Interviewer: The target is the DUF6371 domain-containing protein from a Rikenellaceae bacterium: MEQTLGGDSTYRRWLCRTYGVKEARRIYIDYLIGGINDHVIFWQVDIKGRVRTGKIMAYDEATGKRRKDGASFDWVHAVMRREGILPEGWELTQCLYGEHLLPQRPTSRVAVVEAAKTAHVGAILMPWMVWVAVDSMSGLTAERLRPLKGRDVVLFPDEGKGYQMWSEKIASIAAEVGFSYRVSSFMEGREQGADIADLKKEAE

The starting binder is a nanobody, numbered sequentially along the chain: EVQLVESGGGVVQPGGSLRLSCVASRIFNDENLDAWYRQTPGNQRDWLATIVTETIKDYADSVKGRFTVSRDNAKNTVYLQMNSLRPEDTALYYCRDLLDGYWGQGTLVTVSS

Designer: All structures and binding effects here are computed predictions, not experimental findings.

Interviewer: With valine in place of Leu98 in CDR3, the binder holds the target about equally well. True or false?

Designer: True, in the prediction, so the baseline stays. Both residues touch the target's Ser185 and Phe186 and hydrogen-bond through their backbone to the Ser184–Ser185 stretch, which may make side-chain length less important.

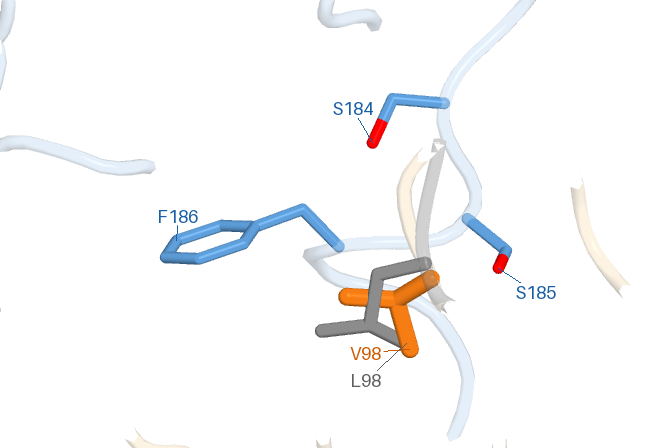
Valine in place of Leu98 beside Ser184, Ser185 and Phe186, with the old side chain gray, the new orange and target residues blue. Throughout, dashed lines are the polar contacts of just the one model drawn; the text follows the consensus of the predictions, so the two can differ.

Interviewer: Valine in place of Ile56, in CDR2, would impair recognition. True?

Designer: Not true; predicted recognition improves, making this the baseline. The shorter side chain keeps the target's Leu125 but here loses Lys201, so the contacts don't explain the gain.

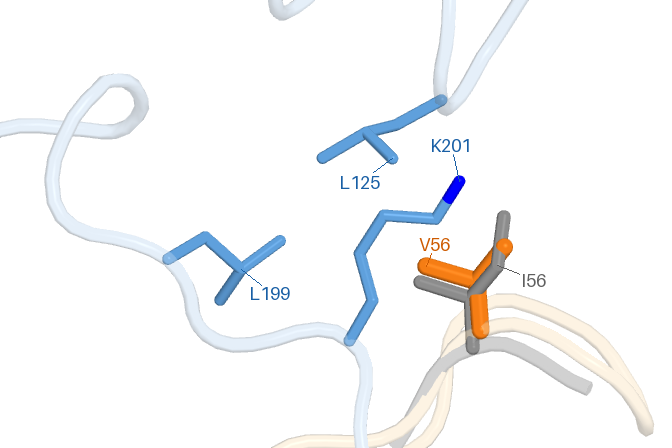
Valine in place of Ile56, with target Leu125, Leu199 and Lys201.

Interviewer: Consider asparagine in place of Asp30 in CDR1, serine for Thr53 and arginine for Thr55 in CDR2, and valine for Leu98. Do they raise, lower or preserve binding?

Designer: They raise predicted binding, and all are carried forward. Thr55 only grazed the target's Lys201, whereas arginine forms a salt bridge with Glu204 and a backbone hydrogen bond with Glu202. Asn30 brushes the target's Trp128, Ser53 leaves it, and Val98 keeps its backbone bonds. Arginine plausibly helps, but isn't tested alone.

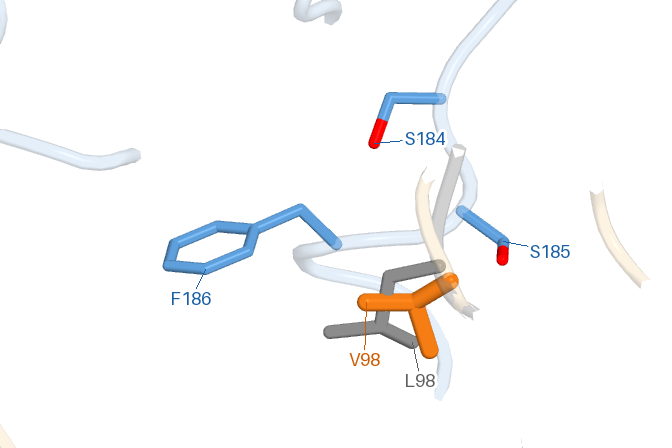
Valine in place of Leu98, with target Ser184, Ser185 and Phe186.

Interviewer: Is binding better with isoleucine in place of Leu99, in CDR3?

Designer: No, it's predicted to be worse. Isoleucine keeps the target's Val154 and trades Arg182 for Phe156. That looks a reasonable hydrophobic contact, so the cause is unclear.

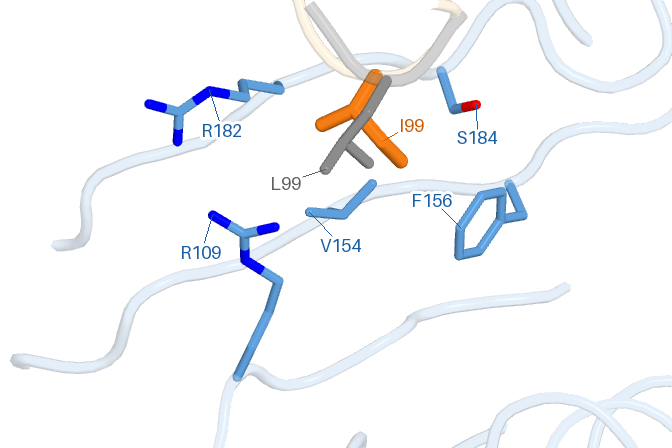
Isoleucine in place of Leu99, with target Val154, Phe156 and Arg182.

Interviewer: If we introduce isoleucine in place of Leu33 in CDR1, leucine for Asp58 in CDR2, and leucine for Arg96 and isoleucine for Val98 in CDR3, should we expect improvement?

Designer: No, expect a steep decline. Ile33 keeps the target's Met126 but loses Phe156 and Phe186. The leucines cannot make Asp58's salt bridge to target Arg190 or Arg96's hydrogen bond to Ser185. The binder shifts, and its framework residues Tyr37 and Trp47 lose their hold on the target's Glu188–Arg190 loop.

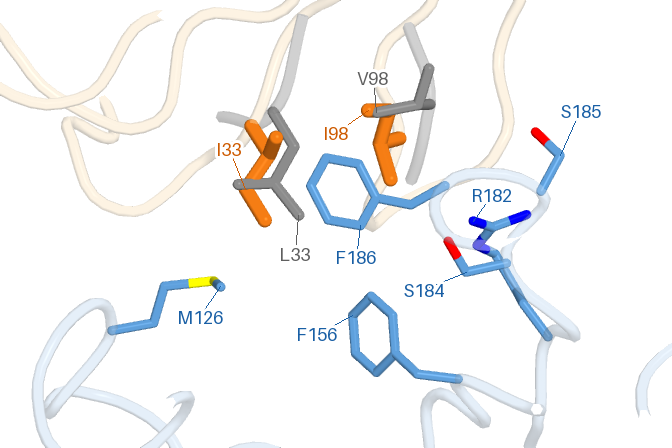
Isoleucine in place of Val98 and Leu33, with target Met126, Phe156 and Phe186.

Interviewer: Glutamine in place of Leu33, glutamate for Arg96 and isoleucine for Leu99 leave binding about equal. True or false?

Designer: False; modelled binding is far worse. Glu96 still bonds to the target's Ser185 and Ile99 reaches Phe156, but Gln33 trades Phe156 and Phe186 for Trp128. A polar amide may suit that oily patch poorly, though the charge reversal at 96 could also matter.

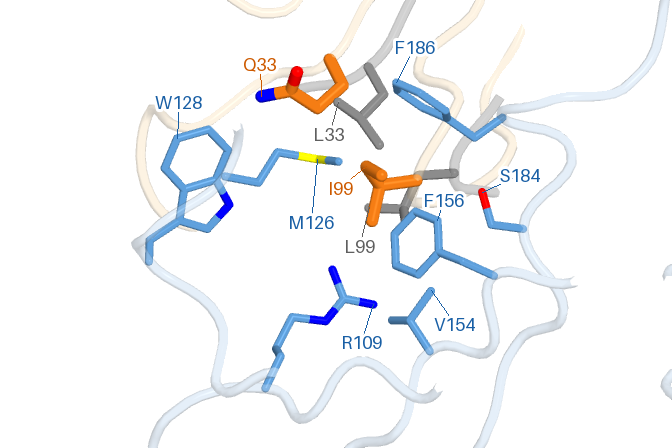
Isoleucine in place of Leu99 and glutamine for Leu33, with target Met126, Trp128 and Phe156.

Interviewer: Lysine in place of Val56, asparagine for Val98 and tyrosine for Leu99 would impair recognition. True?

Designer: True, severely, in the prediction, and no reliable binding arrangement emerges. The original residues rest against the target's Leu125, Phe186 and Val154, respectively, so charge, polarity or bulk may be unwelcome there.

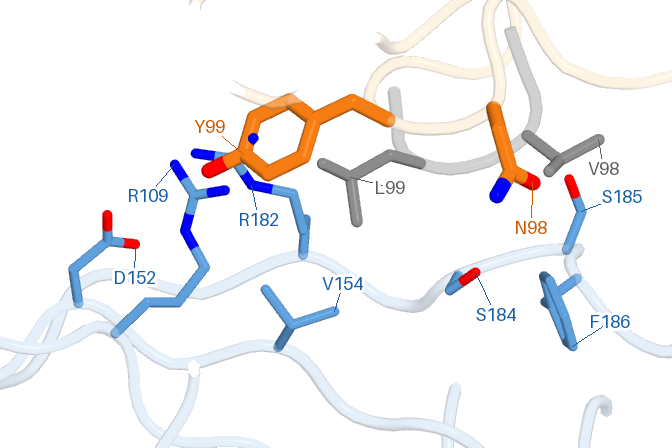
Tyrosine in place of Leu99 and asparagine for Val98, overlaid on the baseline pose near target Val154 and Phe186.

Interviewer: Consider tyrosine in place of Thr50 in CDR2, glutamine for both Asp58 and Val98, and methionine for Leu99. Does binding rise, fall or hold?

Designer: Predicted binding falls sharply, and the binder cannot be placed confidently. Thr50 and Asp58 both engage the target's Arg190 in the baseline; a bulky ring and a lost negative charge might disrupt that.

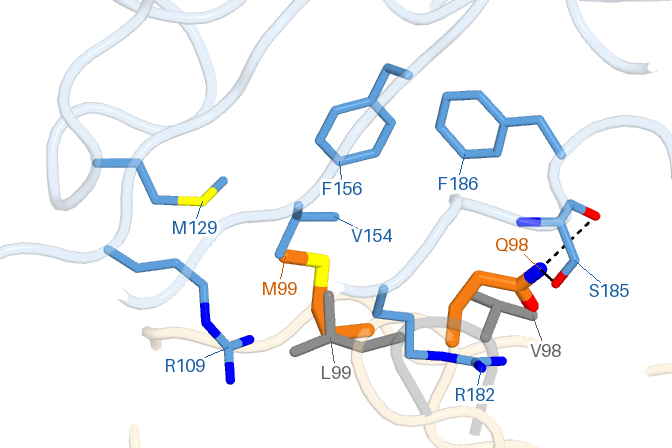
Methionine in place of Leu99 and glutamine for Val98, with target Val154, Phe156 and Phe186.

Interviewer: Is binding better with tryptophan in place of Asn30, isoleucine for both Arg55 and Val98, and methionine for Leu99?

Designer: No, it's computed to be much worse. Trp30 settles against the target's Trp128, and Met99 reaches Met129 and Phe156. But Ile55 cannot form the salt bridge to target Glu204, and binder Val52 loses Phe186. Extra hydrophobic contact apparently doesn't guarantee a better fit.

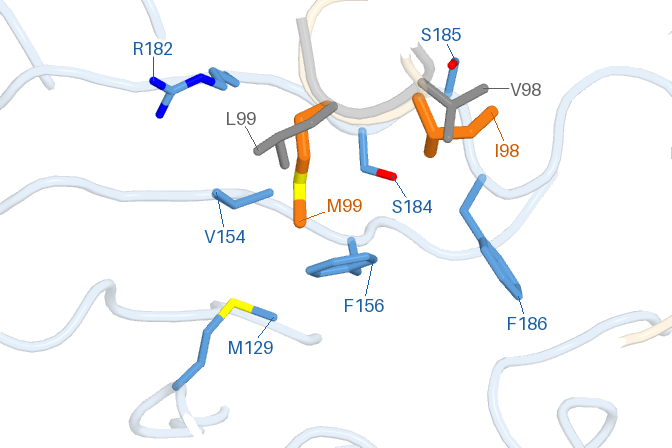
Methionine in place of Leu99 and isoleucine for Val98, with target Met129, Phe156 and Phe186.

Interviewer: If we introduce glycine in place of both Arg55 and Asp58, glutamine for Arg96 and leucine for Val98, should we expect improvement?

Designer: No, expect a large decline. Gln96 and Leu98 still bond to the target's Ser185, but the glycines remove the salt bridges to Glu204 and Arg190, and binder Thr50 loses Arg190 too. Those polar losses are a likely contributor.

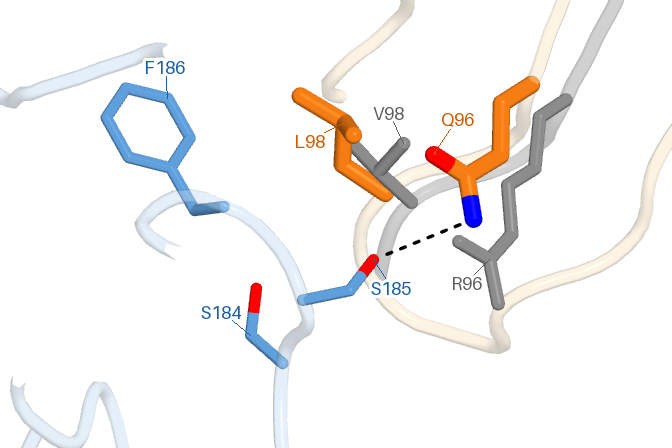
Leucine in place of Val98 and glutamine for Arg96, with target Ser185 and Phe186.

Interviewer: Isoleucine in place of Asn30, histidine for Arg96, glutamine for Val98 and glutamate for Asp100 in CDR3 leave binding about equal. True or false?

Designer: False; predicted binding is worse. Ile30 makes no lasting contact, while His96 and Gln98 keep the target's Ser185. The longer Glu100 moves its salt bridge from target Arg182 to Arg109. Binder Leu33 and Val52 lose Phe156 and Phe186, respectively, suggesting looser packing.

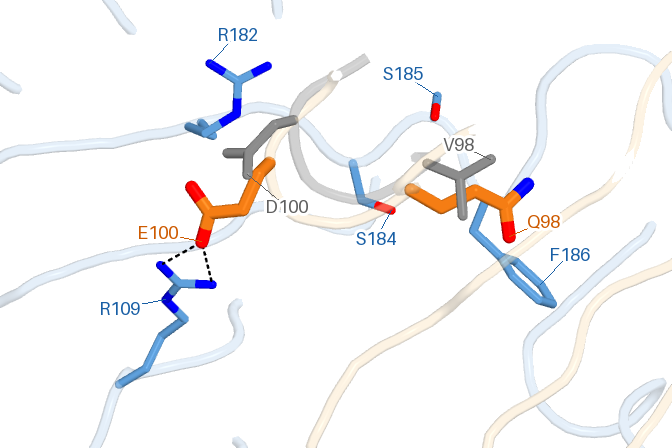
Glutamine in place of Val98 and glutamate for Asp100, with target Arg109, Arg182 and Ser185.

Interviewer: Lysine in place of Leu33, tyrosine for Arg55 and methionine for Asp58 would impair recognition. True?

Designer: True; predicted recognition drops greatly, with no trustworthy placement. Lysine would bring a charge among the target's Met126, Phe156 and Phe186, and the other replacements remove the partners of Glu204 and Arg190. Any of these could contribute.

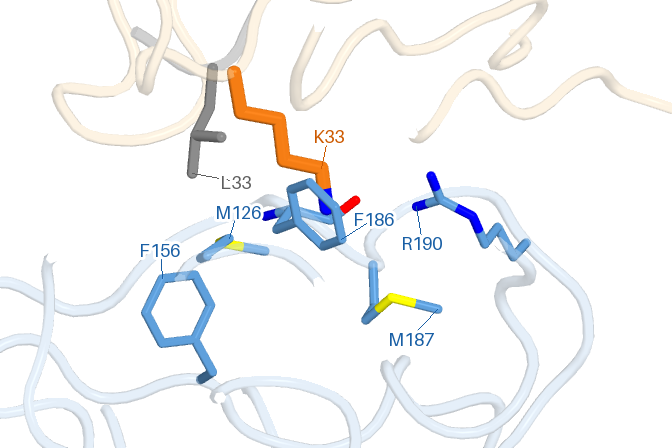
Lysine in place of Leu33, overlaid on the baseline pose near target Met126, Phe156 and Phe186.

Interviewer: Consider aspartate in place of Asn30, threonine for Ser53, proline for Val98 and isoleucine for Leu99. Do they raise, lower or preserve binding?

Designer: They lower modelled binding greatly. Positions 30 and 53 remain peripheral, Pro98 stays against the target's Phe186, and Ile99 reaches Phe156. However, binder Leu33, Tyr37 and Val52 each lose a contact. Proline's rigid ring and missing backbone NH may be awkward here.

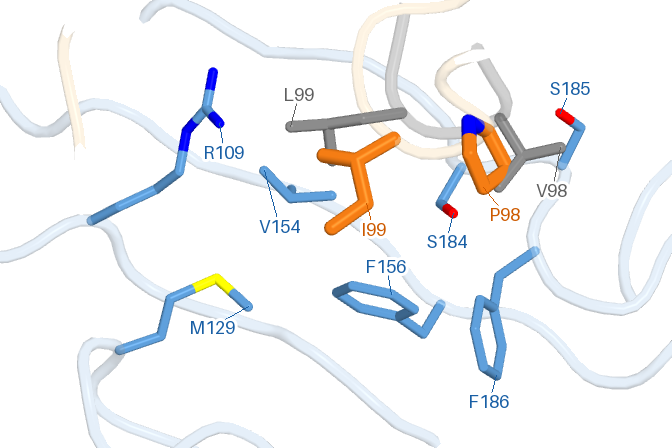
Isoleucine in place of Leu99 and proline for Val98, with target Phe156, Ser185 and Phe186.

Interviewer: Is binding better with valine in place of Glu31 in CDR1, tyrosine for both Asp58 and Val98, and asparagine for Leu99?

Designer: No, the prediction is far worse, and the binder's position is uncertain. This mutant alters the contact with the target's Trp128, removes the acid facing Arg190, adds bulk near Phe186 and offers Val154 a polar neighbor. Their effects can't be separated.

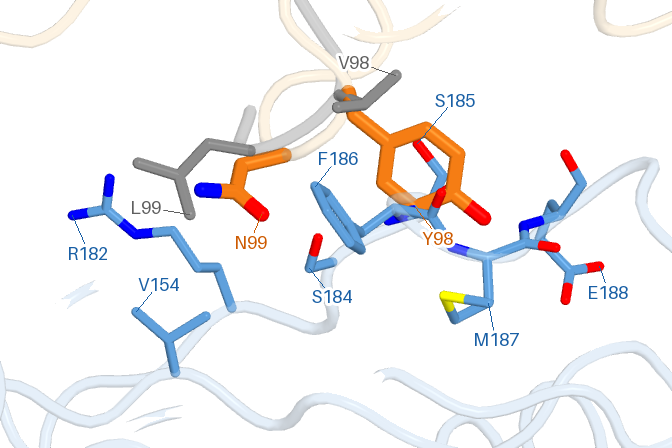
Tyrosine in place of Val98 and asparagine for Leu99, overlaid on the baseline pose near target Val154 and Phe186.

Interviewer: If we introduce aspartate in place of Asn30, phenylalanine for Asp34 in CDR1 and isoleucine for Leu99, should we expect improvement?

Designer: Yes, improvement is expected, and this becomes the baseline. The contacts don't say why. Position 30 still skims the target's Trp128, neither residue at 34 holds the target, and Arg55 loses its salt bridge. Ile99 again trades Arg182 for Phe156, which was unfavorable alone. Phe34 might influence the binder's own shape, but that is conjecture.

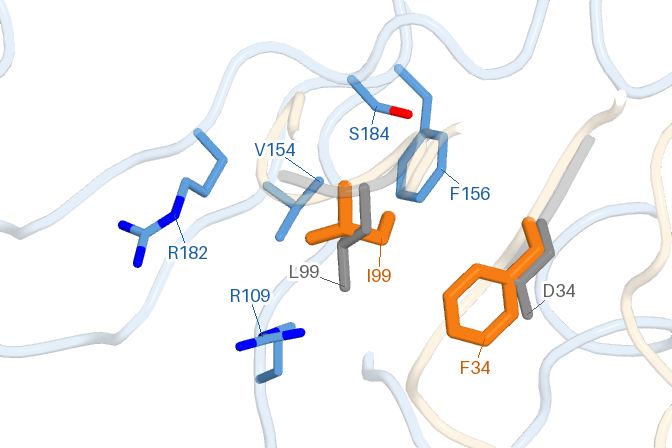
Isoleucine in place of Leu99 and phenylalanine for Asp34, with target Val154, Phe156 and Arg182.

Interviewer: Phenylalanine in place of Val52, in CDR2, leaves binding about equal. True or false?

Designer: False; predicted binding is far worse. Valine nestles among the target's Met126, Trp128 and Phe186. The ring gains Leu125 and Leu199 but loses Trp128, and probably crowds its neighbors: binder Leu33 loses Phe186, Val56 loses Leu125, and Arg55 loses its backbone bond to Glu202.

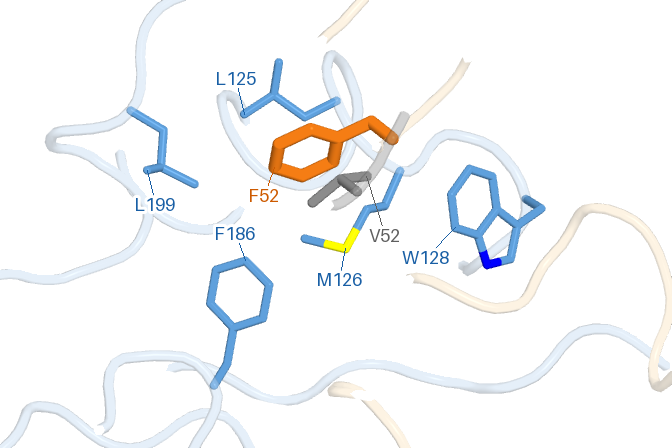
Phenylalanine in place of Val52, with target Leu125, Met126, Trp128 and Phe186.

Interviewer: Threonine in place of both Asn29 in CDR1 and Ser53, with aspartate for Val98, would impair recognition. True?

Designer: True, predicted recognition suffers greatly. Position 29 stays clear of the target and Thr53 touches its Trp128. Asp98 loses the backbone bonds to target Ser185 and puts a charge against Phe186, a plausible cause. Binder Tyr37 also loses Glu188.

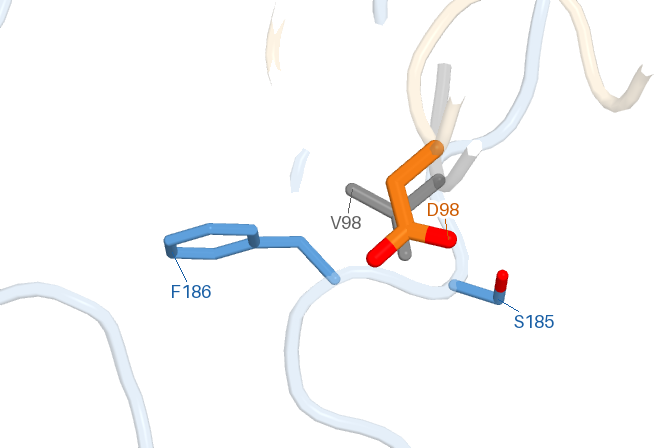
Aspartate in place of Val98, with target Ser185 and Phe186.

Interviewer: Which design is best overall?

Designer: The baseline carrying Phe34, Ser53, Arg55, Val56, Val98 and Ile99, with Asp30 restored. It has a confidently modelled interface and is predicted to bind far better than the start: EVQLVESGGGVVQPGGSLRLSCVASRIFNDENLFAWYRQTPGNQRDWLATIVSERVKDYADSVKGRFTVSRDNAKNTVYLQMNSLRPEDTALYYCRDVIDGYWGQGTLVTVSS

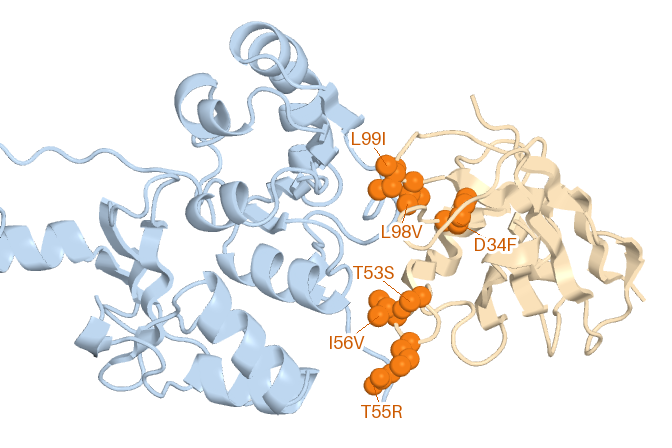
The final complex, target pale blue and binder pale orange, with side chains that differ from the start as orange spheres.

Interviewer: What does this target want from a binder?

Designer: The predictions favor modest hydrophobic side chains, Leu33 and Val52, against the target's Met126 and Phe186, with Val56 beside Leu125. In CDR3, they favor valine or leucine at 98, pairing its backbone with target Ser185, and leucine or isoleucine at 99, depending on the other replacements, against Val154.

Around that core, the best design keeps Thr50 and Asp58 on target Arg190, Arg96 on Ser185, Asp100 on Arg182, Arg55's backbone on Glu202, and framework Tyr37 and Trp47 on the Glu188–Arg190 loop.

The clearest thing to avoid is an aromatic ring at 52. The predictions also disfavor losing Asp58 or Leu33 and putting polar residues or proline at 98, though that evidence comes only from combined replacements.